Biochemist: The target is a universal stress protein from Halobacteriales.

Target sequence: MRQTSDVDIVVATDGSEAASRGVDHALAIAETWDATVHALTVVPVPDDHATALPSAGREQADRRGQTLVLSVAARALDRDLCAETAVRYGRPHRVIASYADEVGANLIVLGGRENADYQGSMASRVAMATDRNVAPM

Starting minibinder: SPFEGYSPEEVRRILNKRMADKLAEMLIFFLRKPSEDILEIEKEKLPNGNVILHVKEKEGPFSIIVNAKPQKLVDRLIRRLKGGL

In silico complex, binder last:
Amino acid sequence: MRQTSDVDIVVATDGSEAASRGVDHALAIAETWDATVHALTVVPVPDDHATALPSAGREQADRRGQTLVLSVAARALDRDLCAETAVRYGRPHRVIASYADEVGANLIVLGGRENADYQGSMASRVAMATDRNVAPM
Amino acid sequence: SPFEGYSPEEVRRILNKRMADKLAEMLIFFLRKPSEDILEIEKEKLPNGNVILHVKEKEGPFSIIVNAKPQKLVDRLIRRLKGGL
């Protein structure tokens, strides 16, 4: 009976315990607003990422990333929510902002960095990037 | 009207910023109401209209960014507050 949602929430997680609490709150918000949950994890790499990863290291990163985002998606599905998943490579703030623009996210929930100062800086970078990267139409 | 002299695009931008701020306040209320685990919430309004909620939670901090541009959320909020006009 669930309609296509008008609300999209990006939840960025690195799998840490701190990120787990952010995910819990994001799911509660999504339940209240009947939002689609977009679970994202970013494998950090330098901007020149096209050249460097051995295939075995990339496969491991893919498996770990998929495990993380599928866990979030399963929890969303248990709550009767629509869920999408993504594993992306790059600098985290750029990837999060770009992905949020791609899915048209209304909210972005960030958790999972163990350094509170880094977490605050990441949120500011993402919040500035999601607006500045959208050109007027 | 306080919008006289503004282009339609300027009015929409102003309304989107106001609605992002209102949504952020509603989220603060929602986050505090169901749980004792929320210790502190700091709201940061950005020049581009986005709002960051910096949440100090018992098990670790997280952030919520409210995007000022998606009209869908603004429209949904308006419907939920007063759908019957």
């Amino acid at each position: 009976m669930r309609q296509t949602s008008d609300v999209d929430i990006v939840v960025a997680t690195d799998g840490s315990e701190a990120a787990s609490r952010g995910v819990d709150h994001a799911l509660a918000i999504a339940e209240t607003w009947d939002a689609t949950v977009h679970a994202l994890t970013v494998v950090p790499v330098p901007d020149d990422h096209a050249t460097a990863l051995p295939s075995a290291g990339r496969e491991q990163a893919d498996r770990r990333g998929q495990t993380l985002v599928l866990s979030v998606a399963a929890r969303a599905l248990d709550r009767d929510l629509c869920a999408e998943t993504a594993v992306r490579y790059g600098r985290p703030h750029r990837v999060i902002a770009s992905y949020a623009d791609e899915v048209g996210a209304n909210l972005i929930v960030l958790g999972g960095r163990e350094n509170a100062d880094y977490q605050g800086s990441m949120a500011s970078r993402v919040a500035m990037a999601t607006d500045r990267n959208v050109a007027p139409m | 009207s306080p919008f006289e002299g503004y282009s339609p695009e300027e009015v929409r931008r102003i309304l989107n910023k106001r609605m992002a701020d209102k949504l952020a306040e509603m989220l603060i209320f929602f986050l505090r109401k169901p749980s004792e685990d929320i210790l502190e919430i700091e709201k940061e309004k950005l020049p581009n209209g986005n709002v960051i909620l910096h949440v100090k939670e018992k098990e670790g901090p997280f952030s919520i960014i409210v995007n000022a541009k998606p009209q869908k959320l603004v429209d949904r909020l308006i419907r939920r507050l007063k759908g019957g006009l």

Structural biologist: None of these binders has been made or assayed, so all structures and outcomes are computed.

Biochemist: What do Leu27Asn and Phe62Leu do to the binder?

Structural biologist: Computed binding goes down sharply. Leu27, in the first helix, lay against target Ile29 and Leu107, and Phe62, in the third strand, against target Gly22 and His25. The variant has no reliable pose. Losing hydrophobic surface is a plausible cause, but neither replacement can be singled out.

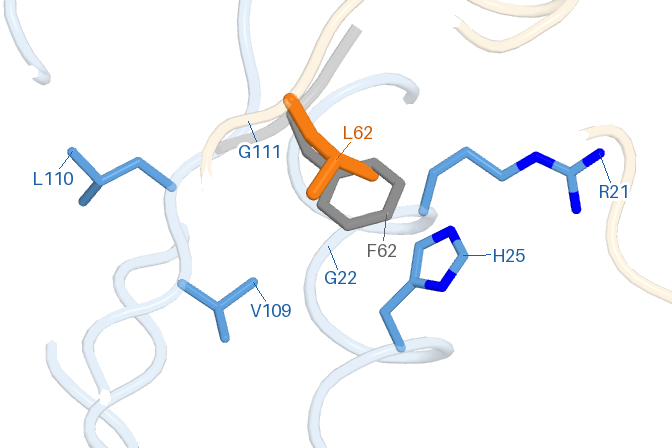
Phe62Leu near target Gly22 and His25, with the old side chain gray, the new one orange and target residues blue. These views use one predicted model apiece and draw its polar contacts as dashes; the text counts only contacts that most of the models share.

Biochemist: And Pro34Arg, in the first helix?

Structural biologist: It is predicted to strengthen binding. Proline had no steady contact, whereas arginine hydrogen-bonds to target His25 and touches target Ala28, probably thanks to its reach. This becomes the baseline.

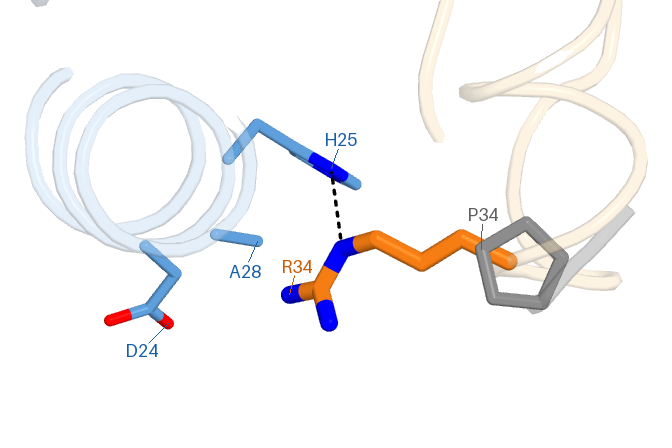
Pro34Arg with target Asp24, His25 and Ala28.

Biochemist: What about Glu57Asn with Leu73Lys?

Structural biologist: Computed binding holds level, so the baseline stays. In the second strand, Asn57 still touches target Arg21 but lacks glutamate's salt bridge to it and hydrogen bond to target His25. Binder Asp37 loses its bridge too, while Lys73, in the second helix, meets target Asp6. Those bridges may be dispensable.

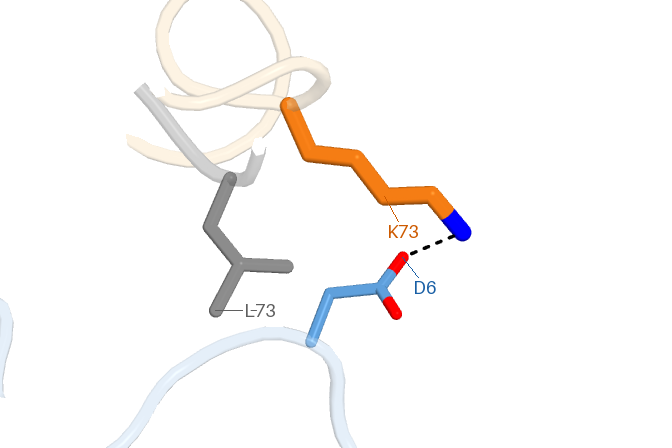
Leu73Lys near target Asp6, with the old binder overlaid on the new pose.

Biochemist: Asp37Glu and Arg80Lys?

Structural biologist: Predicted binding is about the same, and neither is kept. Either acid at loop position 37 pairs with target Arg21, and neither base at 80, in the second helix, has a steady partner.

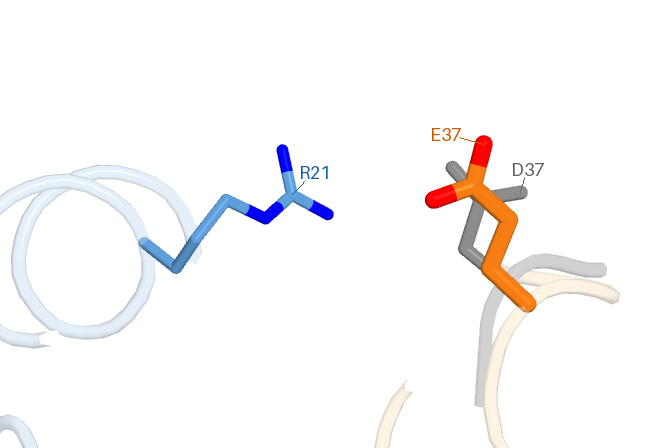
Asp37Glu with target Arg21.

Biochemist: How do His54Arg and Ser63Ala fare?

Structural biologist: They are predicted to boost binding, and both join the baseline. In the second strand, His54 only grazed target Ala123; the longer arginine hydrogen-bonds to target Ser124 and the backbone of target Gly120. Position 63, in the third strand, keeps its backbone pairing with target Leu110. Arginine seems the likelier contributor, though this step doesn't isolate it.

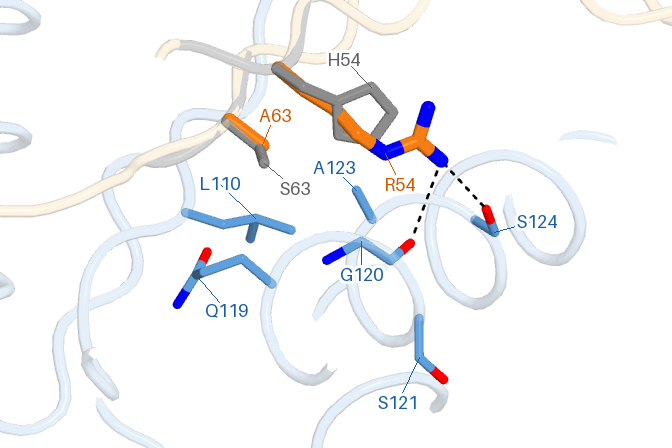
His54Arg and Ser63Ala with target Leu110, Gly120 and Ser124.

Biochemist: What happens with Pro61Asp and Asn67Pro, in the loops flanking the third strand?

Structural biologist: Computed binding goes up, and both are carried forward. Asp61 only brushes target Gln119, where proline rested. Pro67 still touches target Asn106 but loses asparagine's hydrogen bonds to it and target Ala105. These losses don't explain a gain. The pose shifts, however, bringing binder Ile65 against target Leu110 and binder Leu77 against target Val7, which may compensate.

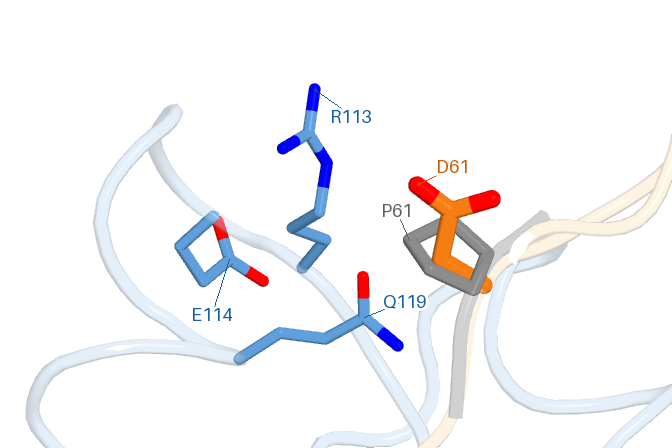
Pro61Asp with target Arg113, Glu114 and Gln119.

Biochemist: Leu46Met together with Asp75Glu?

Structural biologist: Computed binding hardly moves, and the baseline stands. In the first strand, Met46 keeps leucine's contact with target Met128 and trades target Ala127 for Ser124. Position 75, in the second helix, has no steady partner either way.

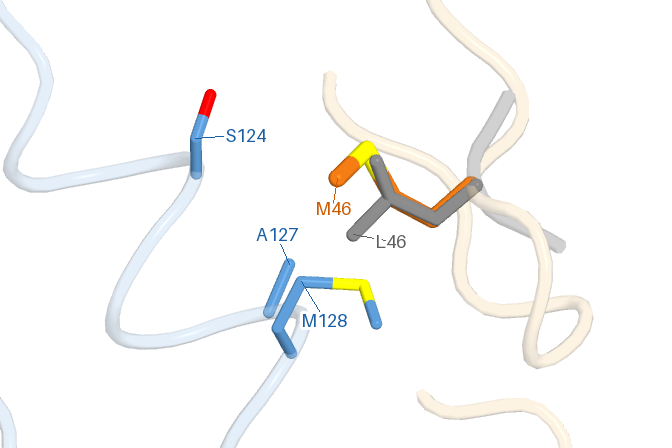
Leu46Met with target Ser124, Ala127 and Met128.

Biochemist: And Leu46Met alone?

Structural biologist: Predicted binding is again level, with the same trade of contacts. Either hydrophobic side chain seems to suit this patch, and leucine stays.

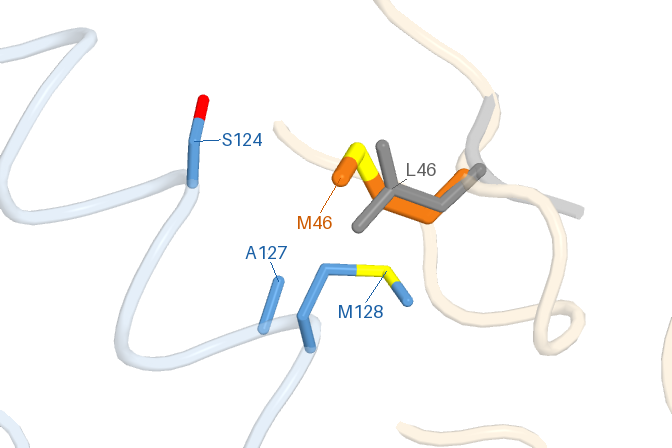
Leu46Met beside target Ser124, Ala127 and Met128.

Biochemist: Arg80Lys by itself?

Structural biologist: It leaves computed binding unchanged and is dropped. In the current baseline, Arg80 lies against target Trp33 and hydrogen-bonds to its backbone. Lysine loses that bond but touches target Thr32 and Trp33, so a long side chain may suffice.

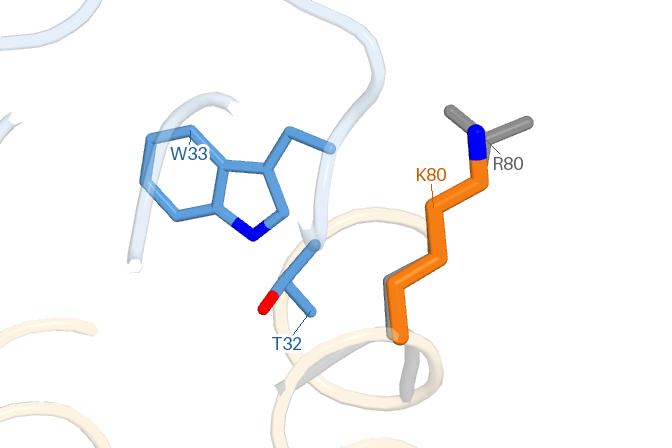
Arg80Lys with target Thr32 and Trp33.

Biochemist: What comes of Arg54Tyr and Phe62Tyr?

Structural biologist: The pair is predicted to weaken binding and is discarded. Tyr54 loses arginine's hydrogen bonds to target Gln119, Gly120 and Ser124. Tyr62 stays against target Gly22 and His25, exchanging a backbone hydrogen bond to target Gln119 for a bond to His25. Losing arginine's network may be the cost, but the effects aren't separated.

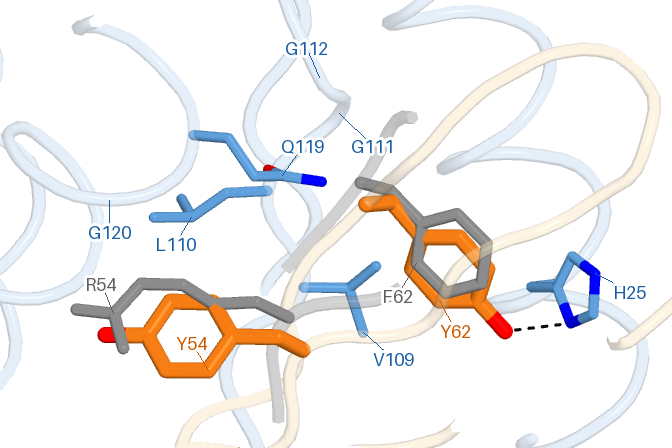
Arg54Tyr and Phe62Tyr with target His25, Gln119 and Gly120.

Biochemist: Leu73Met and Leu81Ala, both in the second helix?

Structural biologist: Computed binding stays put, as does the baseline. Leu73 was only marginally in contact, and methionine has no steady partner. Ala81 gives up leucine's contacts with target Thr32 and Trp33, and binder Leu77 disengages too. New contacts, including binder Leu27 against target Leu107, may offset this.

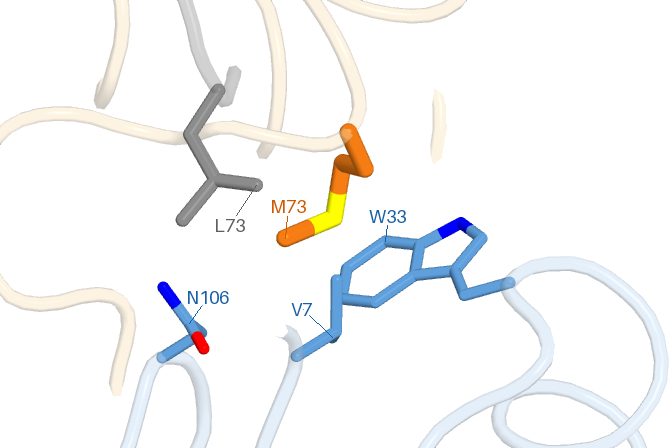
Leu73Met near target Val7, Trp33 and Asn106, with the old binder overlaid on the new pose.

Biochemist: How about Lys17Arg with Leu73Glu?

Structural biologist: Together they are predicted to strengthen binding, giving a new baseline. Position 17, in the first helix, has no steady contact before or after, and Glu73 merely skims target Asn106. Binder Lys56 gains target Tyr118 while binder Glu57 loses target His25. The contacts offer no clear explanation.

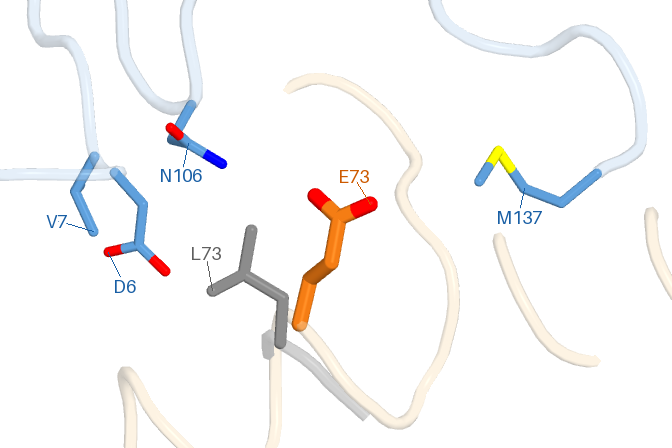
Leu73Glu with target Asp6, Val7, Asn106 and Met137.

Biochemist: Phe30His, in the first helix?

Structural biologist: No real change in binding is predicted, and phenylalanine stays. It covers target Ala28, Ile29 and Thr32, whereas the smaller, more polar histidine keeps only Thr32. Binder Leu27 picks up target Trp33, perhaps making up the difference.

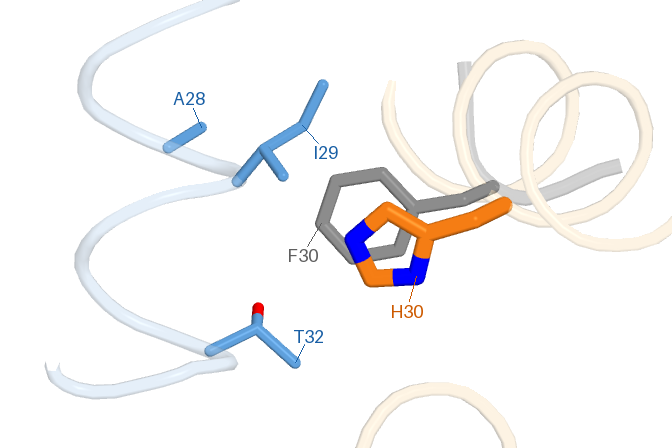
Phe30His with target Ala28, Ile29 and Thr32.

Biochemist: Leu46Met with Asp61Glu?

Structural biologist: Computed binding is level, so neither is adopted. Met46 makes its earlier trade, and either acid at 61 only grazes the target. Binder Pro47 and Asn48 gain target Met128, while binder Arg54 and Lys56 lose target Tyr118.

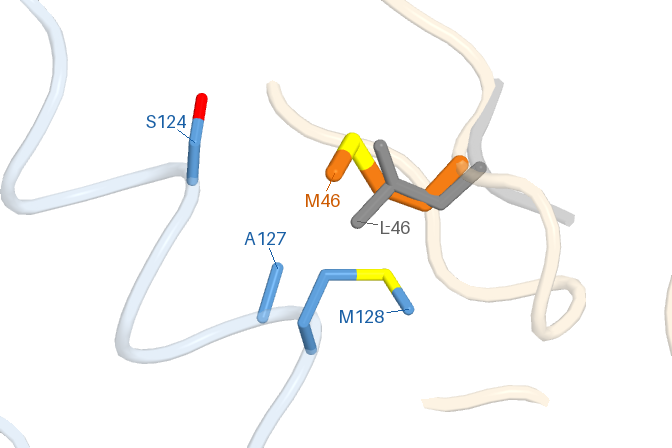
Leu46Met next to target Ser124, Ala127 and Met128.

Biochemist: And Glu44Ile with Ile52Val?

Structural biologist: The pair makes little difference to predicted binding and is set aside. Position 44, in the first strand, stays on the fringe of target Ser124. In the second strand, the shorter Val52 keeps target Ala123 but loses Ser124 and Ala127. New contacts from binder Pro47 and Asn48 to target Met128 may balance that.

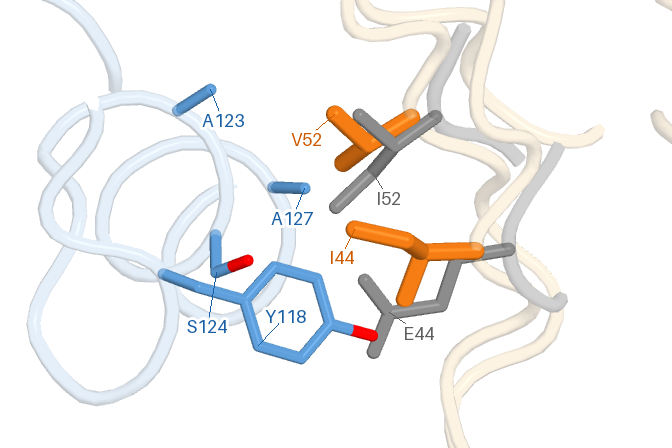
Glu44Ile and Ile52Val with target Tyr118, Ala123, Ser124 and Ala127.

Biochemist: What do Phe30Leu and Asn50Asp do?

Structural biologist: They are predicted to diminish binding, so the baseline holds. Leu30 retains only a glancing contact with target Ile29. In the second strand, Asn50 hydrogen-bonded to the backbone of target Ala127; aspartate, which cannot donate to a carbonyl, loses that bond. Binder Leu46 and Ile52 leave that alanine too. Either replacement could be responsible.

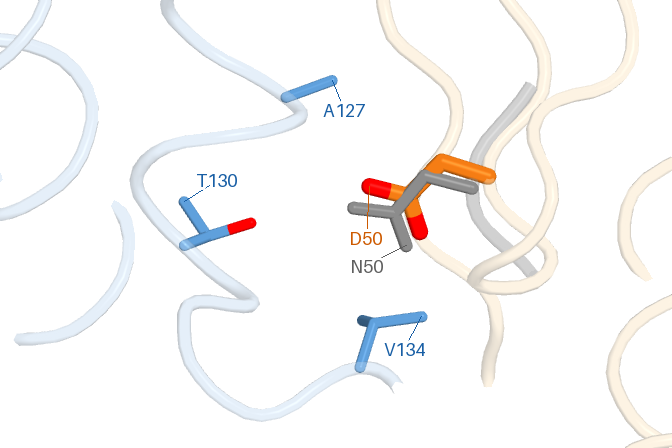
Asn50Asp with target Ala127, Thr130 and Val134.

Biochemist: Glu9Asp and Leu31Arg, both in the first helix?

Structural biologist: Computed binding goes down steeply, and both are rejected. Glu9 just brushed target Pro136, while Leu31 rested on target His25. Neither new residue finds a steady partner, the pose shifts, and binder Leu27 leaves target Ile29. A long, charged side chain at 31 is the likelier cause, though it isn't tried alone.

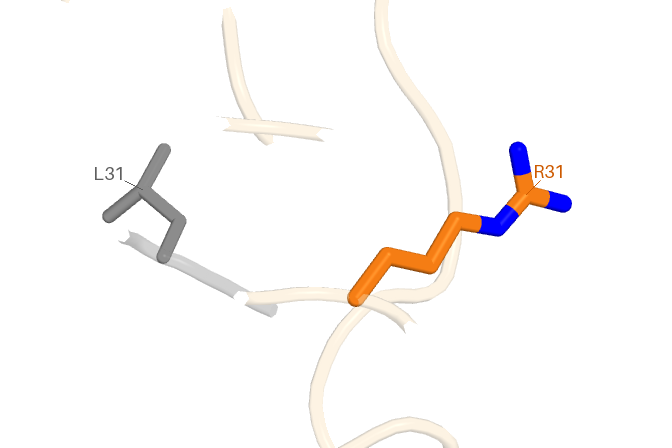
Leu31Arg, with the old binder overlaid on the new pose and no target residue close enough to draw.

Biochemist: Glu40Asp, in the first strand?

Structural biologist: Predicted binding is essentially unchanged, and glutamate stays. The shorter aspartate loses the hydrogen bond and contact with target Tyr118, as binder Arg54 and Lys56 also stop lying against it. That tyrosine therefore seems a minor anchor.

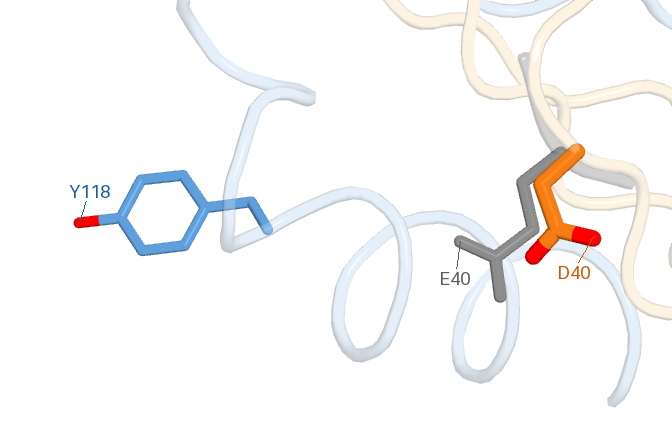
Glu40Asp with target Tyr118.

Biochemist: Which design comes out best?

Structural biologist: The baseline carrying Lys17Arg, Pro34Arg, His54Arg, Pro61Asp, Ser63Ala, Asn67Pro and Leu73Glu. Its computed binding is far above the starting design's, and its interface is confidently modelled.

Final sequence: SPFEGYSPEEVRRILNRRMADKLAEMLIFFLRKRSEDILEIEKEKLPNGNVILRVKEKEGDFAIIVPAKPQKEVDRLIRRLKGGL

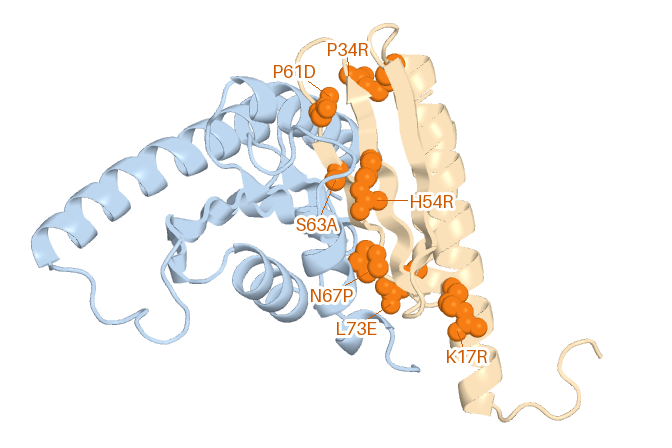
The final complex, with the target pale blue, the binder pale orange and side chains that differ from the start as orange spheres.

Biochemist: So what does this target want from a binder?

Structural biologist: The predictions favor a strand that pairs, through binder Ala63 and Ile65, with the backbone of target Leu110 and Ile108, surrounded by hydrophobic contacts. Binder Leu27, Leu31 and Phe62 cover the target helix bearing Gly22, His25 and Ile29, while binder Leu46, Ile52 and Ile65 gather around target Ala127.

At the edges, they favor hydrogen-bond donors: binder Asn50 for the backbone of target Ala127, and binder Arg54 for target Ser124 and the preceding loop. Arginine at binder position 34 is the only gain shown in isolation, although its contacts aren't steady in the final model. Binder positions 46, 73 and 80 tolerate alternatives.

The changes to avoid are polar or charged residues at binder positions 27 and 31, leucine at 30, aspartate at 50, tyrosine at 54, and leucine or tyrosine at 62. Each appears only within a pair predicted to weaken binding, so its individual cost remains uncertain.